# Redesigning a nanobody against a Nudix hydrolase domain

The target is a Nudix hydrolase domain-containing protein from the Microgenomates group.

Target sequence: MLTCYFENGKKTSLRHAVIDVMIIEQNRILLVKRAPHISNGNKWALPGGYVDRGEFINDTAIREAREETGYDIDLGPLFRVNDNPNRRNEDRQNISFIYLAKFVKKVGTMDKESTEIRWFDLDKLPEEEDFAFDHRDNIRLYLQHQKKPFLLPIIGKIDTYGI

Starting nanobody, numbered sequentially rather than by an antibody scheme: QVQLQESGGGLVQAGGSLRLSCAASGNIRRIYTSGWYRQAPGKEREFVASIYSSGITDYADSVKGRFTISRDNAKNTVYLQMNSLKPEDTAVYYCAVRVTWTDLGADAYDYWGQGTQVTVSS

Structure prediction before any mutation:
Amino acid sequence: MLTCYFENGKKTSLRHAVIDVMIIEQNRILLVKRAPHISNGNKWALPGGYVDRGEFINDTAIREAREETGYDIDLGPLFRVNDNPNRRNEDRQNISFIYLAKFVKKVGTMDKESTEIRWFDLDKLPEEEDFAFDHRDNIRLYLQHQKKPFLLPIIGKIDTYGI
Amino acid sequence: QVQLQESGGGLVQAGGSLRLSCAASGNIRRIYTSGWYRQAPGKEREFVASIYSSGITDYADSVKGRFTISRDNAKNTVYLQMNSLKPEDTAVYYCAVRVTWTDLGADAYDYWGQGTQVTVSS
């Protein structure tokens, strides 16, 4: 929960803008295993993080991918805006901007917020309980989009996609 | 449709410099990747340089340190600054852009320019 003050001194609570990146190559997706001491620790997640002050969301995607995975990416289109206020396993009120991306090159190593990075075949993903938050839903949506492309970005409720 | 127009080619002495420009026009929503390729007579077209939407660049080994790719997104224009030119750089230079996203298959450019001749004399 973000708490801030208006110029007149009144308090407010705002939803957090976050970026997640689906880095996909050759029918595999790159996931990060979250450190044990953070929210949803020891679970697999999309690389991503909060949009910093003064940052465009595209730049956040590239920065977070580099920091968490050590990879430079080719940033694709906005795939989904997840604005669900009742996300499972999540109480931060995030609004998540999920991008498609491709691997370009390795330029470093992952940061302290991850204990492992790994490529997973899209047909051999971790089980739902091993995913952080609702991140596995994005991959399920992507698999449907592969078979029958739909208009991007996906916004709003996703029950019409059988998820 | 998108049209690409290269300019800046010509004849130059070895050790000289040229700056190529590639202006994209037409119905453009977004350029994901821009690149330069070249083709000498009797040879296959070869990669020279690319710039991704992220600003990340890539170069063929034969041009690293001599060529610089850059872009001006407001003008939908990509540039190739070519320094320390050698006779083996003589070729027709093509710009290419990718305006569609594909997550399968090889890197495919959607549009190619007509080419501009670069001739480096010894």

Every structure here, and every verdict on binding, is computed rather than measured.

## CDR2 and the neighbouring loops

The binder's Asp58, in CDR2, has no steady contact with the target. Is Asp58→Asn enhancing, neutral or detrimental for affinity? Enhancing, the prediction says, so this variant becomes the running best. Asn58 only grazes the target's Lys105. Elsewhere, the binder's Arg98 no longer sits close to the like-charged target Lys102, but its Asp107 nears the target's Asp74 and its Asp103 loses a hydrogen bond to the target's Tyr142. These mixed shifts don't clearly explain the gain.

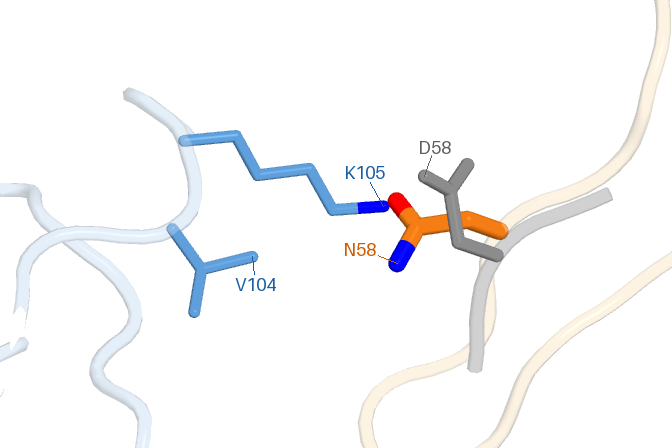
Asp58→Asn near the target's Val104 and Lys105, with the old side chain in gray, the new one in orange and target residues in blue. Only one of the repeated predictions is pictured each time, with dashes for its possible hydrogen bonds; the description keeps to bonds found in a majority of the models.

In CDR1, Arg30 hydrogen-bonds to the target backbone at Leu75 and Gly76. CDR2's Ile56 rests on the target's Asp72 and Ile73, while CDR3's Asp103 lies against its Tyr142 and hydrogen-bonds to its His145. With Arg30→Gln + Ile56→Thr + Asp103→Gly, is binding tightened or loosened? Loosened, by the look of the model. Gln30 makes no lasting contact, though Thr56 hydrogen-bonds to the target's Asp72 and Gly103's backbone to its Tyr142. The binder's Trp101 gains a hydrogen bond to the target's Asp74 but stops packing against that residue and Leu75. The new polar contacts may not repay the lost packing.

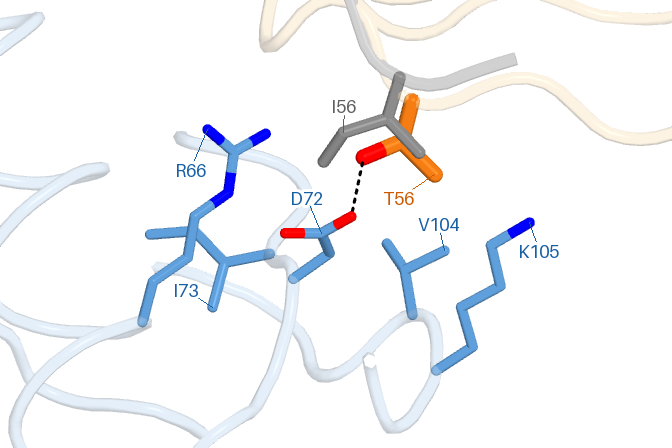
Ile56→Thr among the target's Arg66, Asp72, Ile73, Val104 and Lys105.

Arg30 and Ile56 therefore keep their contacts, and CDR3's Leu104 just brushes the target's Asn27 and Gln146. Is the Arg30→Ile + Ile56→Val + Leu104→Gly variant a stronger binder? Yes, it is predicted to be stronger, and all three replacements carry forward. Ile30 gives up the arginine's hydrogen bonds, so those appear dispensable. Val56 still rests on the target's Asp72, Gly104 makes only glancing contacts, and the binder's Gly105 gains a backbone hydrogen bond to the target's Lys102. Glycine's flexibility may help CDR3 settle, though no single replacement can be credited.

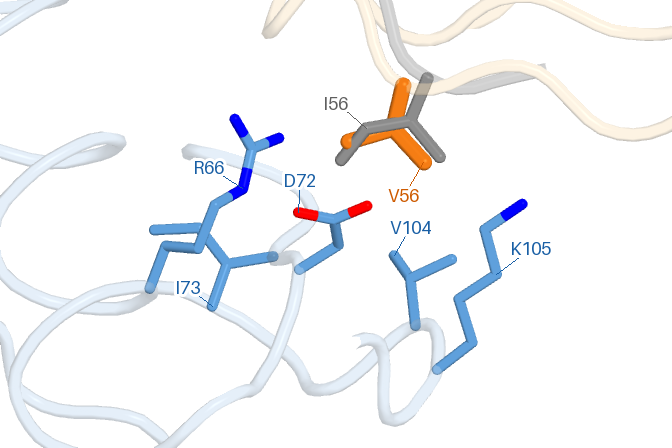
Ile56→Val with the target's Arg66, Asp72, Ile73, Val104 and Lys105.

CDR1's Thr33 has no lasting hold on the target. Would Thr33→Leu count as an affinity-maturing change? No, predicted affinity stays about flat, and the running best is unchanged. Leu33 makes no steady contact either. A salt bridge from the binder's Asp107 to the target's Lys102 disappears at little apparent cost.

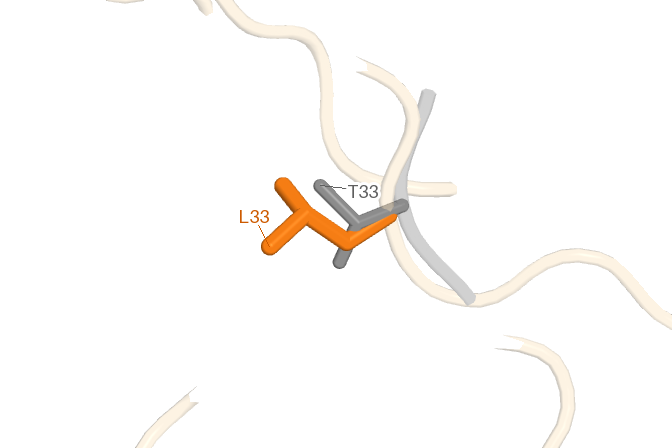
Thr33→Leu, with no target residue close enough to be drawn.

CDR2's Ser53 sits just within reach of the target's Leu75. How would you classify Ser53→Ile: enhancing, neutral or detrimental? Detrimental in the calculation, so serine stays. Ile53 does pack against that leucine, normally a good hydrophobic match, so the contacts don't explain the loss. Perhaps a bulky, branched side chain strains this turn of the loop.

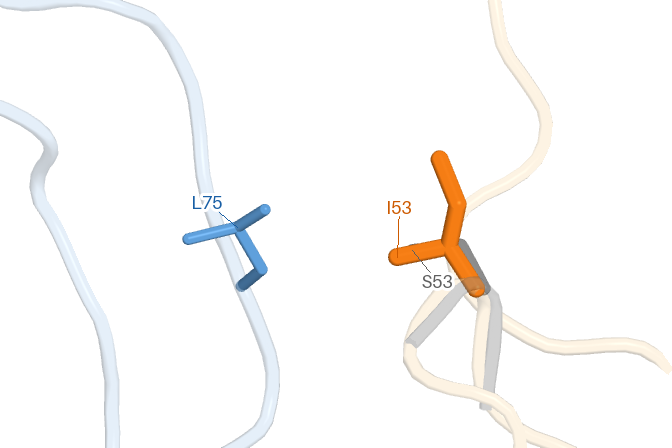
Ser53→Ile beside the target's Leu75.

## The binder's aromatic residues and CDR3

CDR1's Tyr32 lies on the target's Gly76, and CDR2's Tyr52 on its Asp74 and Val104. The binder's Ser54 nestles against the target's Ile62 and hydrogen-bonds to the backbone of its Ile73. Does Tyr32→Phe + Tyr52→Met + Ser54→Tyr tighten or loosen binding? The prediction is much looser, with no reliable docked arrangement to inspect. The variant removes a hydroxyl, gives up a ring and puts a large side chain where a small one fitted, and any of these could be responsible.

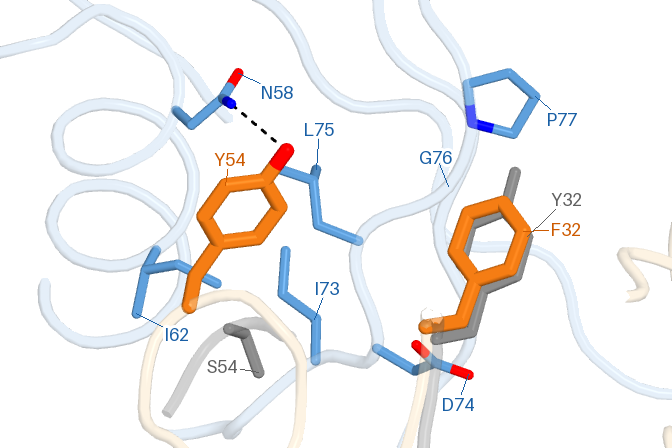
Ser54→Tyr and Tyr32→Phe with the target's Asn58, Ile62 and Ile73 through Pro77.

CDR3's Trp101 spans two stretches of target strand, Asp74 through Pro77 and Leu100 through Lys102. The binder's Asp103 engages the target's Tyr142 and His145, and its Asp107 pairs with the target's Lys102. Does Trp101→Gln + Asp103→Val + Asp107→Gln make a stronger binder? No, it is expected to be far weaker, and the model cannot place it with confidence. Losing the broad indole ring is a plausible cause, but two charges go with it.

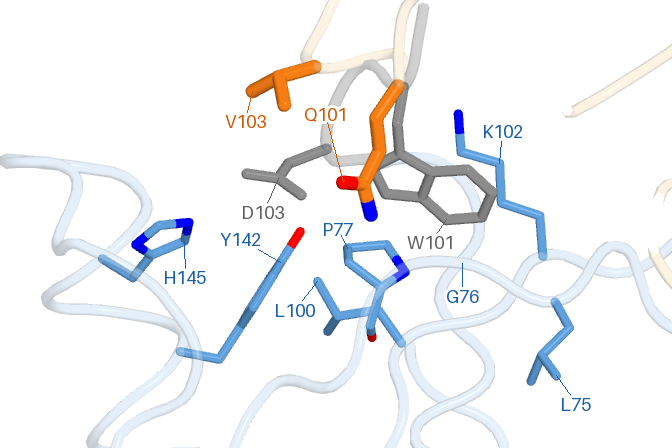
Trp101→Gln and Asp103→Val, laid onto the earlier design's pose, near the target's Leu75 through Pro77, Leu100, Lys102, Tyr142 and His145.

CDR3's Thr102 makes a backbone hydrogen bond to the target's Lys102, while the binder's Thr33 and Ala108 have no steady contacts. Would Thr33→Leu + Thr102→Phe + Ala108→Ser mature affinity? Yes, by a large predicted margin, making this the running best. Phe102 packs against the target's Leu100, His145 and Leu152. The backbones of the binder's Trp101 and Gly104 now hydrogen-bond to the target's Lys102, and the binder's Ala106 leans on that lysine. The binder's Asp103 and Gly105 let go of their partners.

Leu33 and Ser108 stay clear of the target, and Leu33 alone was neutral. A phenyl ring covering a largely hydrophobic patch is therefore the likeliest explanation, though Thr102→Phe is not tested by itself.

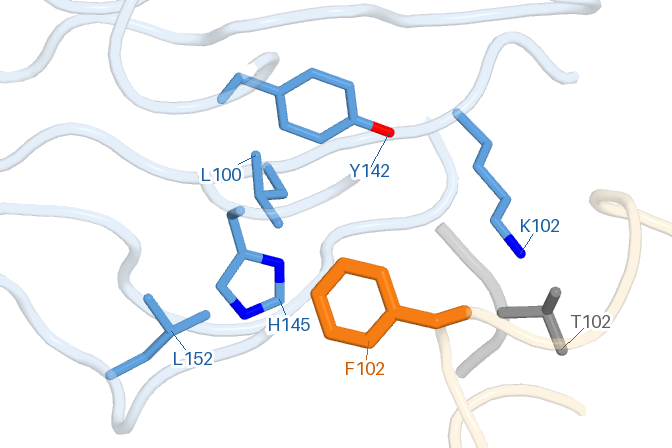
Thr102→Phe among the target's Leu100, Lys102, Tyr142, His145 and Leu152.

## Around the target's Asp74 to Pro77 strand

CDR3's Arg98 forms a salt bridge with the target's Asp74, but also lies near its positively charged Lys102. Is Arg98→Asn enhancing, neutral or detrimental? Strongly detrimental, as computed, and no trustworthy complex emerges. Short, neutral asparagine cannot form the salt bridge, which probably matters more than any relief from repulsion.

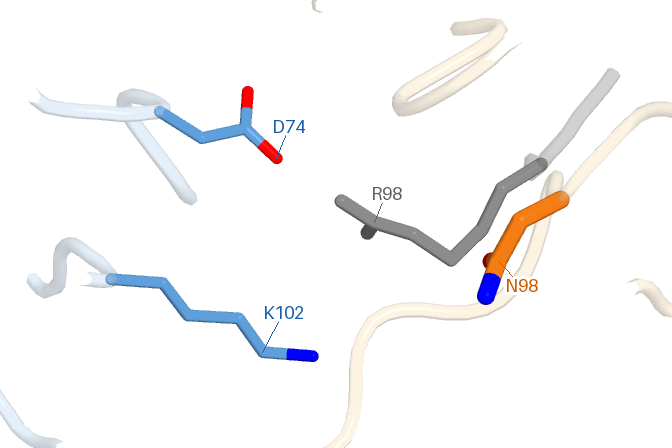
Arg98→Asn near the target's Asp74 and Lys102.

The binder's Ser54 still meets the target's Ile62 and Ile73, its Trp101 covers both strands, and its Ala106 rests on the target's Lys102. With Ser54→Leu + Trp101→Val + Ala106→Trp, is binding tightened or loosened? Greatly loosened in the model, which finds no convincing fit. Valine offers far less surface than tryptophan, while the other two replacements could crowd snug positions.

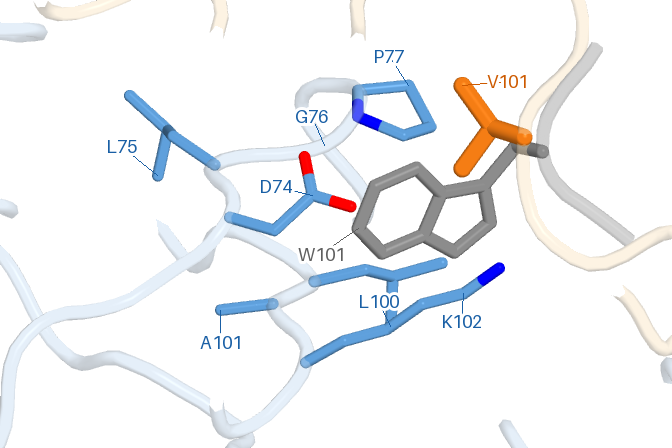
Trp101→Val, laid onto the earlier design's pose, with the target's Asp74 through Pro77 and Leu100 through Lys102.

The running best retains Arg98 and its bridge to the target's Asp74. Is the Arg98→Ser variant a stronger binder? No, it is predicted to be much weaker, and its position on the target is uncertain. Serine, like asparagine, lacks both charge and reach, which again suggests that the salt bridge helps anchor the nanobody.

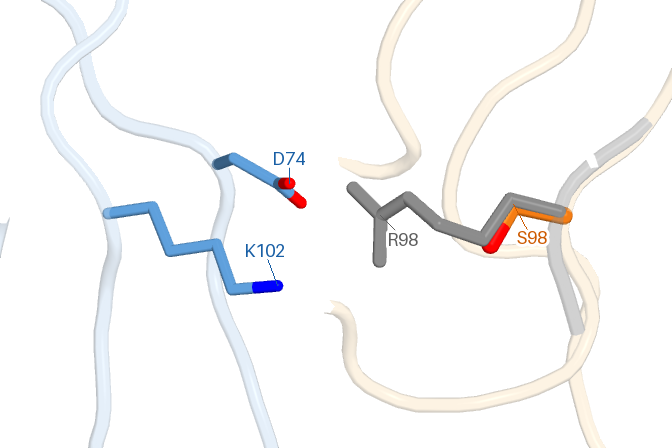
Arg98→Ser, laid onto the earlier design's pose, near the target's Asp74 and Lys102.

The binder's Tyr32 now covers the target's Gly76 and Pro77, while its Arg98 holds the target's Asp74 and its Ala106 touches the target's Lys102. Would Tyr32→Asn + Arg98→Lys + Ala106→Gln be affinity-maturing? No, it sharply erodes computed affinity and leaves no dependable binding geometry. Lysine keeps the charge but lacks arginine's flat, hydrogen-bonding guanidinium group. With two other replacements present, this variant cannot tell us whether lysine would suffice.

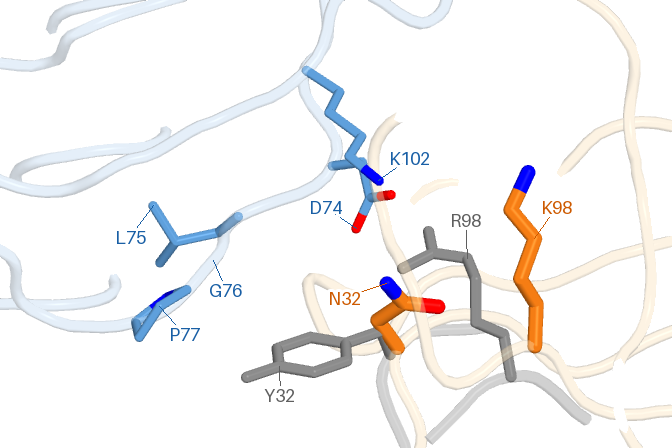
Tyr32→Asn and Arg98→Lys, laid onto the earlier design's pose, with the target's Asp74 through Pro77 and Lys102.

In CDR2, Ser54 bonds to the backbone of the target's Ile73, and Thr57 uses its own backbone to bond to the target's Lys105. The binder's Trp101 lies across the two strands. Which is Ser54→Asn + Thr57→Trp + Trp101→His: enhancing, neutral or detrimental? Heavily detrimental by prediction, without a credible bound structure. Histidine is aromatic but smaller and more polar than tryptophan, and the added bulk in CDR2 may also interfere.

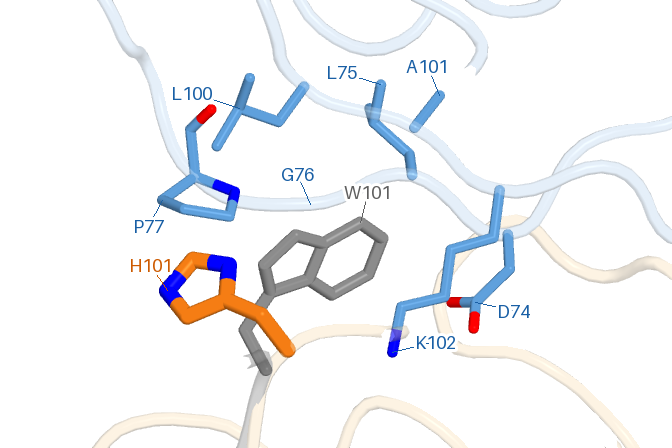
Trp101→His, laid onto the earlier design's pose, with the target's Asp74 through Pro77 and Leu100 through Lys102.

The ring of the binder's Tyr32 lies over the target's Gly76 and Pro77. Does Tyr32→Ile tighten or loosen binding? It loosens modelled binding severely, and the complex is no longer confidently predicted. Glycine and proline offer a shallow surface that suits a flat ring, so branched isoleucine may fit poorly. The hydroxyl could matter too, since the variant containing Phe32 also fared badly.

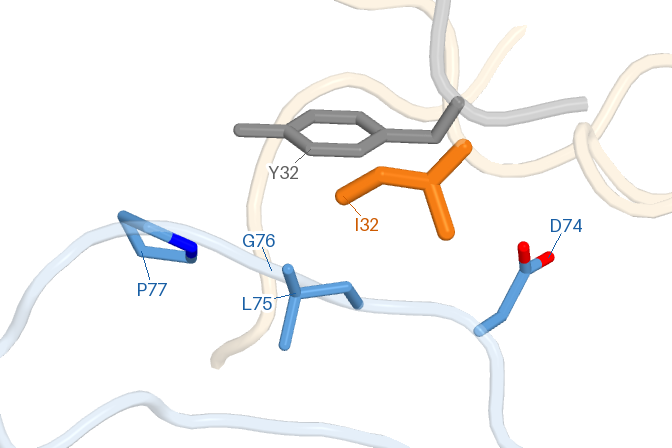
Tyr32→Ile beside the target's Asp74 through Pro77.

The binder's Tyr52 presses on the target's Asp74 and Val104, its Ser54 on the target's Ile62, and its Trp101 on both strands. Is Tyr52→His + Ser54→Val + Trp101→Met a stronger binder? No, the prediction is far weaker, with no well-defined placement. Two large rings give way to smaller side chains and the serine hydroxyl disappears, so the blame cannot be divided.

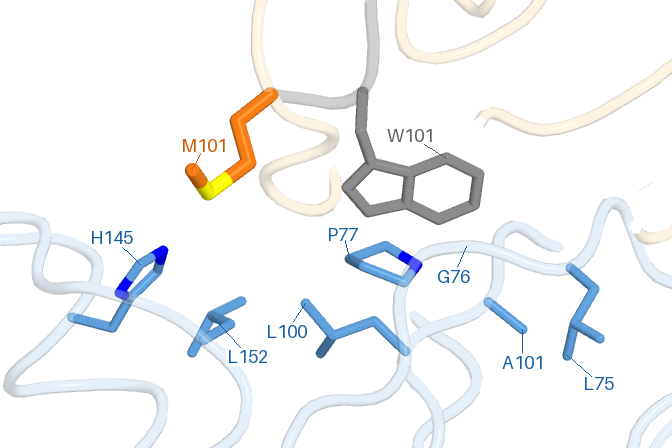
Trp101→Met with the target's Leu75 through Pro77, Leu100, Ala101, His145 and Leu152.

## What this target wants from a binder

The best design overall carries Arg30→Ile + Thr33→Leu + Ile56→Val + Asp58→Asn + Thr102→Phe + Leu104→Gly + Ala108→Ser. It is predicted to bind far better than the starting nanobody, through a confidently modelled interface.

Final sequence: QVQLQESGGGLVQAGGSLRLSCAASGNIRIIYLSGWYRQAPGKEREFVASIYSSGVTNYADSVKGRFTISRDNAKNTVYLQMNSLKPEDTAVYYCAVRVTWFDGGADSYDYWGQGTQVTVSS

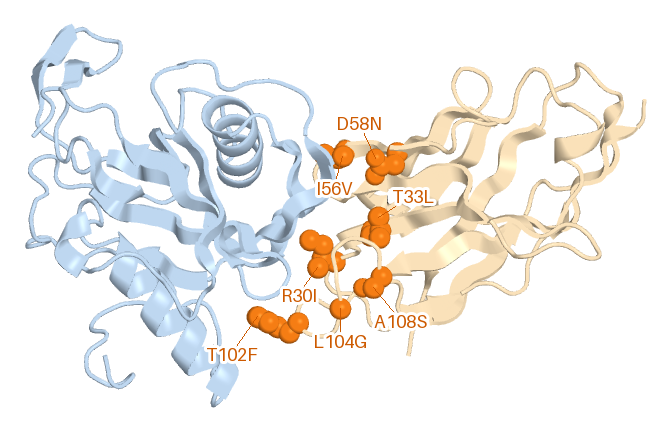
The final complex, with the target in pale blue, the binder in pale orange and side chains that differ from the start as orange spheres.

The predictions favor arginine at binder position 98, paired with the target's Asp74, and tyrosine at 32, over its Gly76 and Pro77. Single replacements support both. They also favor a broad tryptophan at 101 across the two strands, tyrosine at 52 against the target's Asp74 and Val104, and a small serine at 54 bonding to the target backbone, although these were only changed in combination.

In CDR3, the favored design sets Phe102 against the target's Leu100, His145 and Leu152, with small Gly104 and Ala106 beside the target's Lys102. In CDR2, it rests Val56 on the target's Asp72 while Thr57 and Asn58 hydrogen-bond to the target's Lys105. Binder positions 30 and 33 appear more forgiving.

The predictions argue against short, neutral residues at binder position 98, isoleucine at 32 or 53, and combinations that shrink Trp101 or enlarge Ser54. An extra contact is not enough by itself: the favored designs add packing while keeping the salt bridge to the target's Asp74 and the existing aromatic contacts intact.